# Nanobody variants against an Actinomycetes carrier domain-containing protein

The target was a carrier domain-containing protein from Actinomycetes.

Target sequence: MKPVQIHIREFVFRHLDGVEIDDDEDLFDGGHANSLFVVQLVLWLERTFGIALSGRDLDIDNFRTIGSIAAFVERKNVSAAVSGSV

Starting nanobody, numbered sequentially along the chain like the target: EVQLVESGGGVVQPGGSLRLSCAASGFTFSRNGMYWYRQAAGIERELIASIMSNGKTYYVDSVKGRFTISRDNSENTMYLQMNSLRAEDTGLYYCAKREITLLGILLGIPPPIYWGQGTLVTVSS

The predicted pose of the binder on its target:
């Protein structure tokens, strides 16, 4: 199990009132997440994983599920590493 | 652009069956919840069934046990199998998706709904 996905699962558990949500469950279409959760998630992702989020990154498809958020973080870390080595 | 195209409507006798299809394009189908509504003459559209991206389903009481919603993500298609049809099931059947965006969530704006054109189901003897 990847460390990123575990951290995100724990974050979601803490910030959605301790409700266990499956890694493939939609956080928004199901009505779990609100605007406060989105703000807290974005700030936490930047600090925890050392990534910079731009307006183009704020596509809901990057954040729909715990799994999607984990994949997004992995892509940002790869993209940031490529940009940093140039 | 989002496009939703329903098909499979027709005329059936009470107790009969129909299978409706909704072909979707212009968005990532597998990541979106999908919805069936119906509209009888003279009333507002009503939600009758939904299927989430992870396959979880919901049905209103009037169709439970008679209708089955399903999806095929490889074909970008949602289905509604309608069995034991009754006269009161007559109406225009719409597929729908909600347009959820992070900006809309942050601004507190209810998500708009994309609708298909509808497919007519007539249950008559």
């Amino acid at each position: 199990m990847k460390p990123v996905q575990i951290h995100i699962r724990e974050f979601v558990f803490r910030h959605l009132d301790g409700v266990e949500i499956d890694d493939d469950e939609d956080l928004f279409d199901g009505g779990h997440a609100n605007s406060l959760f989105v703000v807290q998630l974005v700030l936490w992702l930047e600090r925890t994983f050392g990534i910079a989020l731009s307006g183009r990154d704020l596509d809901i498809d990057n954040f729909r599920t715990i799994g999607s958020i984990a994949a997004f973080v992995e892509r940002k870390n790869v993209s940031a590493a490529v940009s940093g080595s140039v | 652009e989002v496009q939703l195209v329903e098909s499979g409507g027709g005329v059936v006798q009470p107790g009969g069956s129909l299978r409706l299809s909704c072909a979707a394009s212009g968005f990532t189908f597998s990541r979106n919840g999908m919805y069936w509504y119906r509209q009888a003459a003279g009333i507002e559209r009503e939600l009758i069934a939904s299927i989430m991206s992870n396959g979880k389903t919901y049905y209103v009481d009037s169709v439970k046990g008679r209708f089955t919603i399903s999806r095929d993500n490889s074909e970008n298609t949602m289905y509604l199998q309608m069995n034991s049809l009754r006269a009161e099931d007559t109406g225009l059947y719409y597929c729908a998706k909600r347009e959820i965006t992070l900006l809309g969530i942050l601004l507190g704006i209810p998500p708009p709904i994309y609708w298909g054109q509808g497919t007519l189901v007539t249950v008559s003897s």

All structures and binding outcomes described here came from a model, and none was measured.

## CDR1, CDR2 and the surface around target D29 and R64

The first design combined G33Q/T101I, and its predicted affinity was far lower than that of the starting nanobody, which remained the baseline. Binder G33, in CDR1, had made a backbone hydrogen bond to target D29, while T101, in CDR3, only grazed target I60. The variant could not be placed reliably. Glutamine may have crowded the backbone contact, but the swaps were not tested separately.

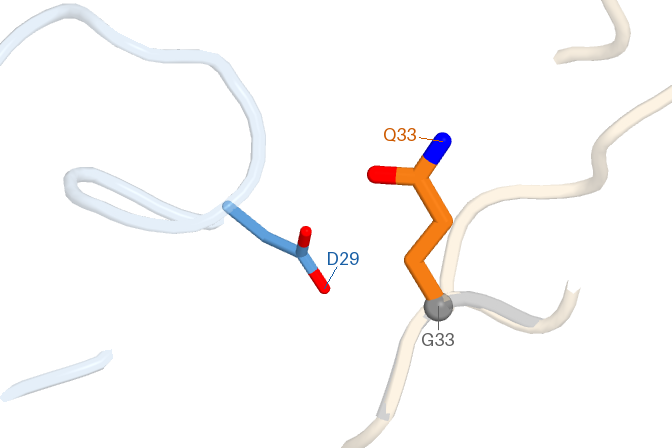
G33Q overlaid on the baseline pose near target D29, with the old residue in gray, the new one in orange and the target in blue. Throughout, dashed lines are the polar contacts of just the one model drawn; only those that persist from model to model count as bonds in the text.

With S53Y/K56N in CDR2, computed binding went down sharply. Binder S53 had lightly touched target D24 and D26, and K56 had formed a salt bridge with target E25. No dependable complex emerged, perhaps because of the added bulk or the loss of a positive charge beside this acidic loop.

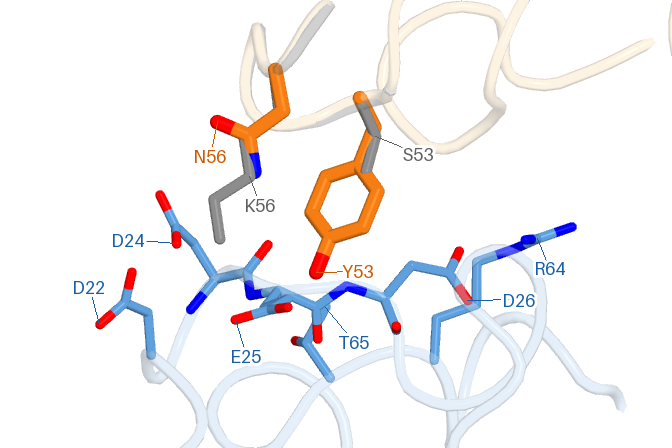
S53Y/K56N overlaid on the baseline pose, with target D22, D24, E25 and D26.

N32W increased predicted affinity and entered the baseline. In CDR1, asparagine had hydrogen-bonded to R64 on a target helix. Tryptophan packed against that arginine instead, and binder R31 also gained packing there. A broad indole ring can lie along an arginine side chain, which plausibly outweighed the lost hydrogen bond.

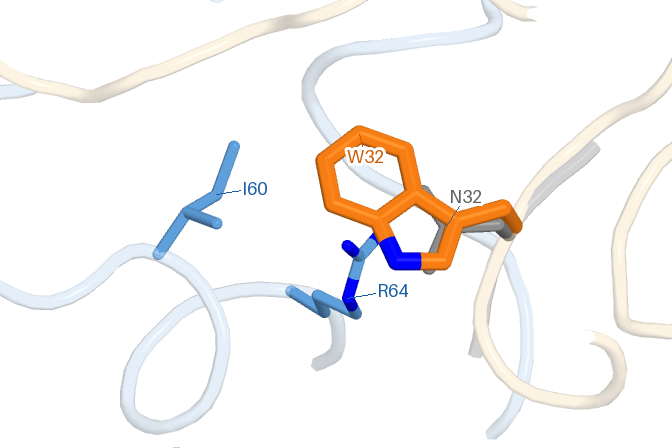
N32W beside target I60 and R64.

M52K left computed binding about the same and was not retained. Methionine had rested against target D29, whereas lysine packed against target E25 and formed a salt bridge with it. Losses elsewhere may have offset the new charge pair: binder G33 gave up its bond to target D29, and binder L102 its contact with target V38.

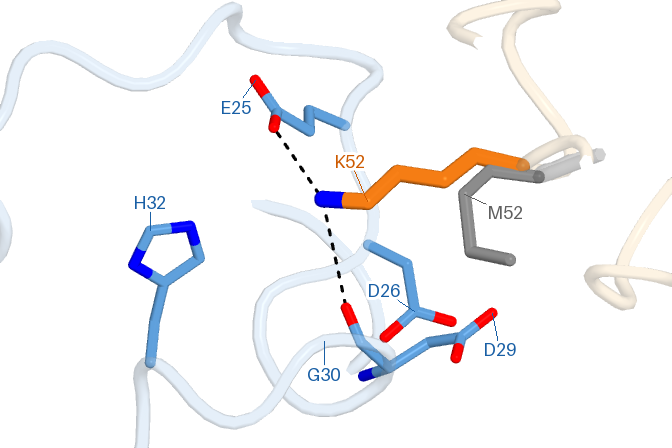
M52K among target E25, D26, D29, G30 and H32.

The W32Q design was less likely to bind, by the model. Glutamine replaced the ring's packing with a hydrogen bond to target R64, and binder R31 lost both its packing and its backbone hydrogen bond to that residue. As with asparagine, an amide seemed to suit this site less well than tryptophan.

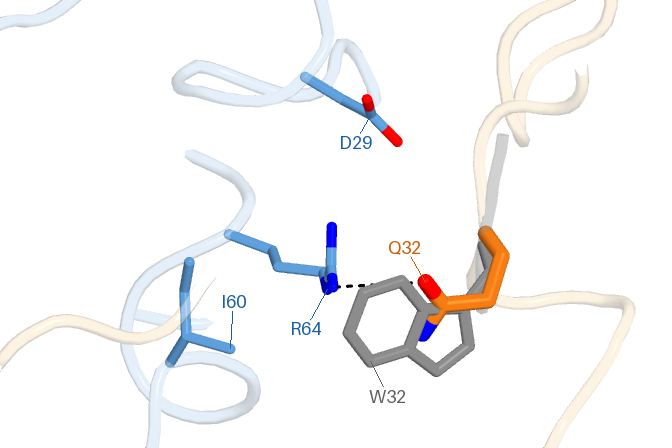
W32Q with target D29, I60 and R64.

## CDR3 and the neighboring loops

Predicted affinity decreased with M52V/L106I. The shorter valine kept no stable contact where methionine had met target D29, and binder K56 lost a salt bridge to target D22. In CDR3, leucine had covered target S35 and V38, but isoleucine reached only V38. Either loss of packing could have contributed.

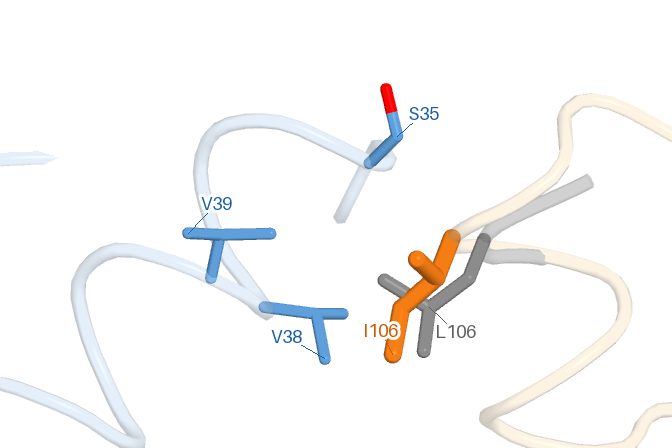
L106I beside target S35, V38 and V39.

S30G made little difference to predicted affinity, and the baseline stood. Neither serine nor glycine at this CDR1 position held a lasting contact with the target. Binder L106 lost its packing against target S35, apparently at little cost.

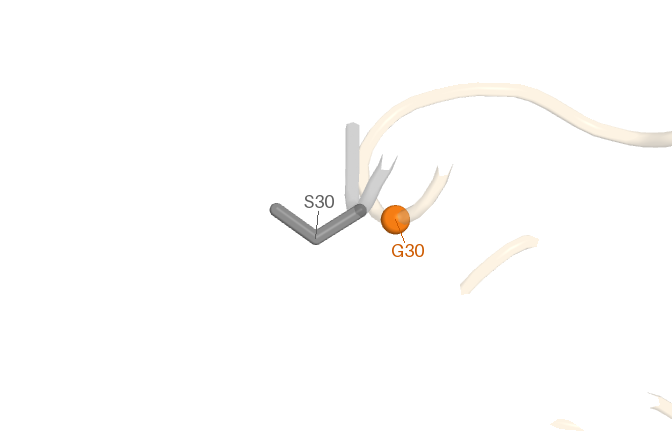
S30G, with no target residue near enough to be drawn.

For G33H/I105L, computed binding went far down. Binder G33 had bonded through its backbone to target D29, and I105, in CDR3, had packed against target F28, N34 and S35. The model found no convincing placement for the variant. Histidine may have been too large, or leucine's different branching may have fitted poorly.

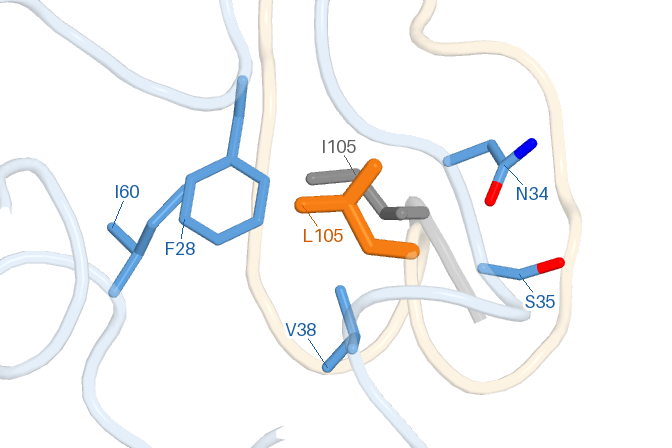
I105L among target F28, N34, S35, V38 and I60.

The CDR3 pair I100L/L106P gave a much lower predicted affinity. In the baseline, binder I100 lay against target F28, D29 and I60, and binder L106 against target S35 and V38. The new binding geometry was uncertain. Proline restricts the backbone and might have distorted the loop, although a cost from I100L could not be excluded.

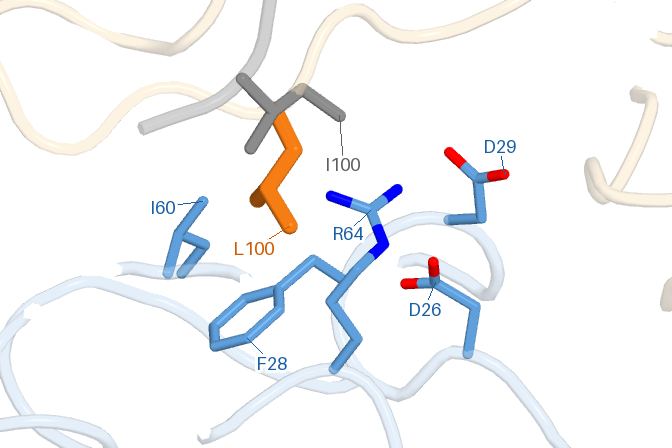
I100L with target D26, F28, D29, I60 and R64.

R31E/S53K made the nanobody far less likely to bind, by the model. Binder R31 had packed against target D61 and R64, with a salt bridge to the former and a backbone hydrogen bond to the latter, while binder S53 only brushed target D26. Glutamate would be expected to repel target D61, but without a trustworthy pose this remained an inference.

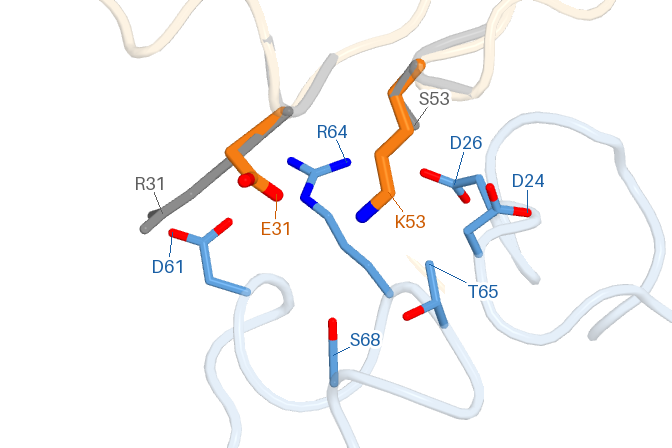
R31E/S53K overlaid on the baseline pose, with target D24, D26, D61 and R64.

Predicted affinity decreased greatly with W32F/I105L. Binder W32 had covered target R64, and binder I105 had met target F28, N34 and S35. Although both swaps were chemically conservative, the variant had no well-defined position on the target. Ring size or branching may have mattered more than hydrophobicity alone.

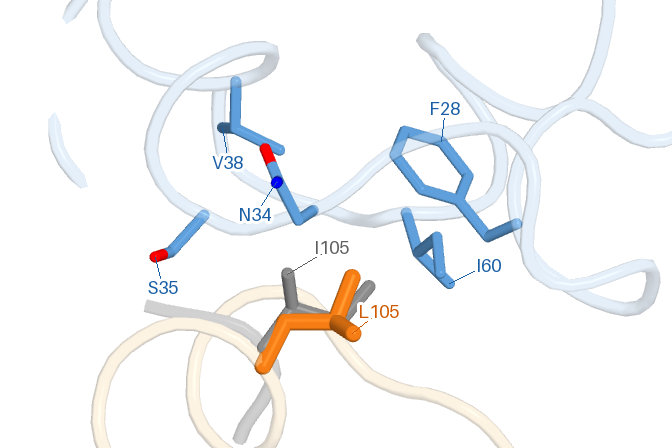
I105L, from the W32F/I105L design, near target F28, N34 and S35.

W32Y/R98K sent computed binding steeply down. Tyrosine still packed against target R64, but binder R31 no longer did. In CDR3, R98 had formed a salt bridge with target D29, which lysine scarcely reached. The smaller ring and the lost charge pair were both plausible causes.

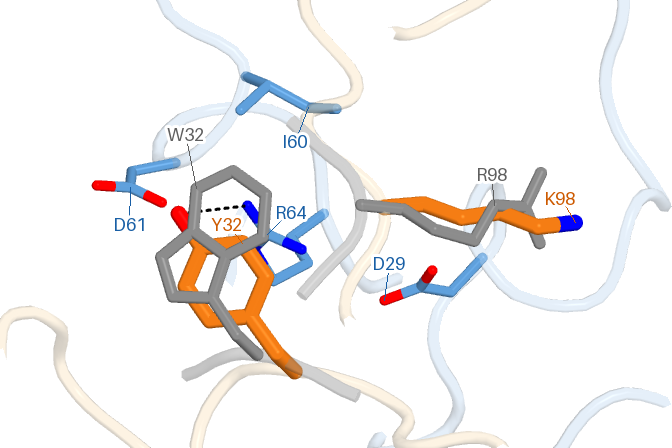
W32Y/R98K with target D29, I60, D61 and R64.

## The surface around target F28, I60 and D61

Predicted affinity was higher with R31K/L102I, and both swaps joined N32W in the baseline. Lysine kept the salt bridge to target D61 and the backbone bond to target R64, though not arginine's packing. In CDR3, I102 retained contact with target F28, L58, D59, I60 and F63 but lost V38. Binder I100 and L106 also lost contact with target I60 and S35, respectively. These contact changes did not explain the gain.

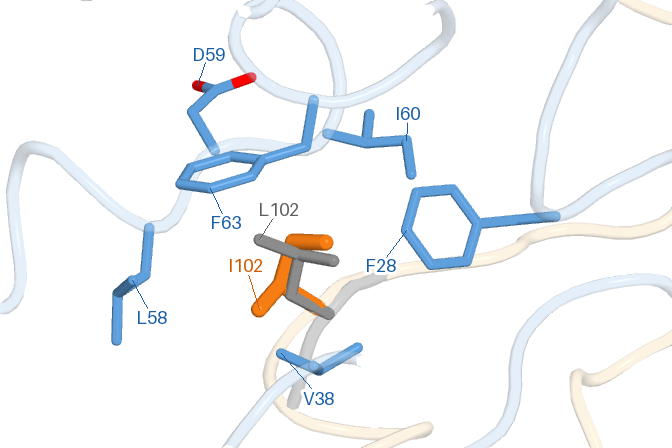
L102I among target F28, V38, L58, D59, I60 and F63.

Against this baseline, R98G/I100L was much less likely to bind, by the model. Binder R98 had by then been only in marginal contact with target D29, while binder I100 packed against target F28 and D29. No reliable pose was obtained. Glycine may have loosened CDR3 or removed a useful charge, and leucine may have disturbed the packing.

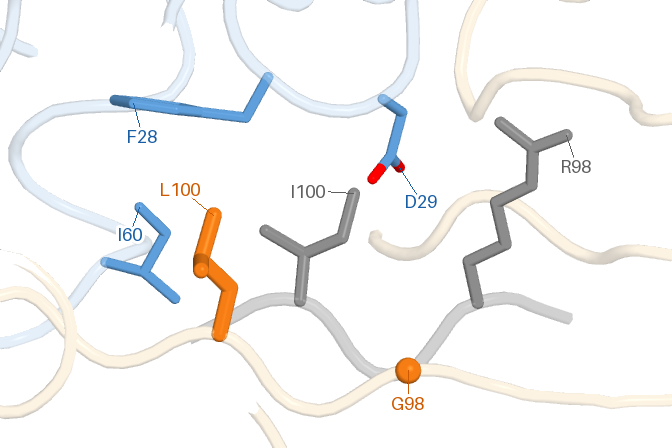
R98G/I100L beside target F28, D29 and I60.

W32N/I102L restored two starting residues, and computed binding went down. Asparagine hydrogen-bonded to target R64 in place of tryptophan's packing against I60 and R64, while leucine gained target V38 and lost F28. Binder K31 traded its salt bridge with target D61 for packing, binder I100 regained target I60, and binder Y35 lost packing against target D29. The result agreed with the earlier preference for tryptophan, although the share due to I102L was unknown.

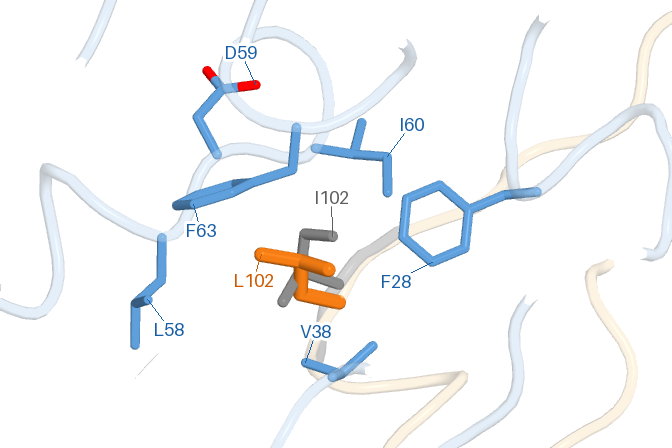
I102L with target F28, V38, L58, D59, I60 and F63.

K31Y lowered predicted affinity. Tyrosine packed against target D61 and R64 and kept the backbone bond to R64, but could not form the salt bridge. Binder Y35 also lost a hydrogen bond to the backbone of target D29. Positive charge at binder position 31 therefore appeared more useful than added packing.

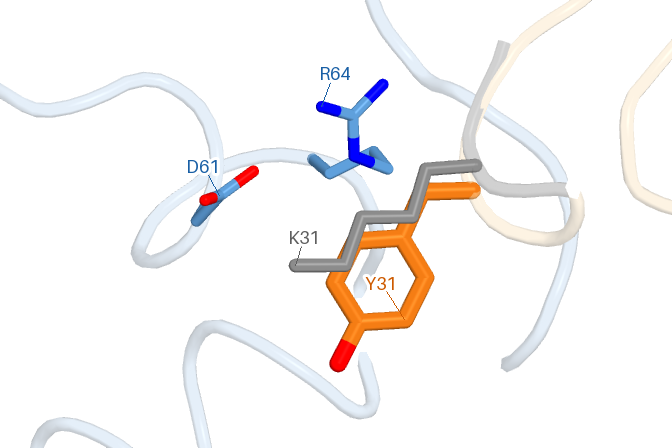
K31Y beside target D61 and R64.

## The target loop around E25

With M52K/L103E, predicted affinity increased, and both swaps were kept. In place of methionine's contact with target D29, lysine packed against target E25 and G30, formed a salt bridge with E25 and hydrogen-bonded to the backbone of D26. Binder N54 gained packing against target E25, while binder Y35 lost its bond to the backbone of target D29. Neither residue at CDR3 position 103 made a steady contact. M52K alone had been neutral on an earlier baseline, so the gain could not be assigned to either swap.

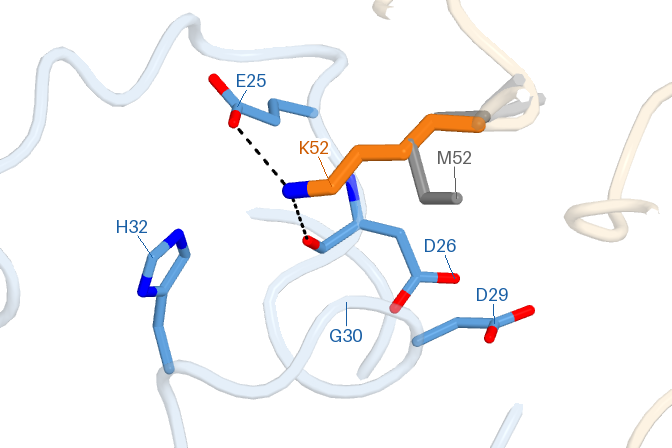
M52K, from the M52K/L103E design, among target E25, D26, D29, G30 and H32.

## The interface as a whole

The best design overall carried R31K/N32W/M52K/L102I/L103E. Its predicted affinity was far higher than that of the start, and its interface was modelled with moderate confidence.

Final sequence: EVQLVESGGGVVQPGGSLRLSCAASGFTFSKWGMYWYRQAAGIERELIASIKSNGKTYYVDSVKGRFTISRDNSENTMYLQMNSLRAEDTGLYYCAKREITIEGILLGIPPPIYWGQGTLVTVSS

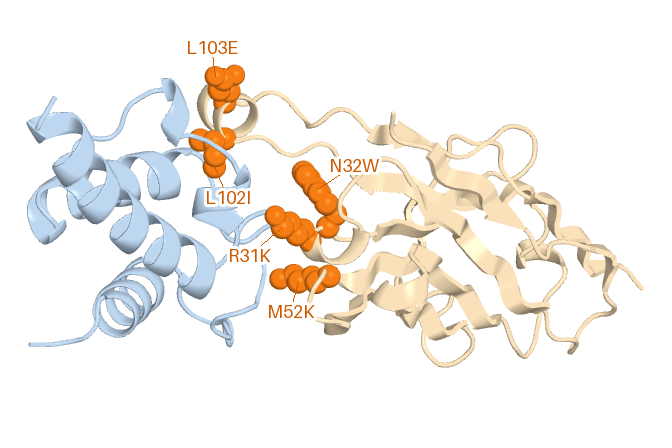
The final complex, with the target in pale blue, the binder in pale orange and side chains that differ from the start as orange spheres.

The predictions favored a binder that met the target's acidic residues with positive charges: K31 against target D61, K52 against target E25, and K56 against target D22 and E25. They preferred tryptophan at binder position 32, lying against target R64, while binder G33 and Y35 hydrogen-bonded to target D29. In CDR3, the favored design placed the branched hydrophobic side chains I100, I102 and I105 around target F28, with L106 against target S35 and V38.

Single swaps argued against amides at binder position 32 and tyrosine at 31. The predictions also disfavored every design that enlarged G33, replaced R98 or K56, or put glutamate at 31, leucine at 100 or 105, or proline at 106, although each of these came with a second swap that may have shared the cost.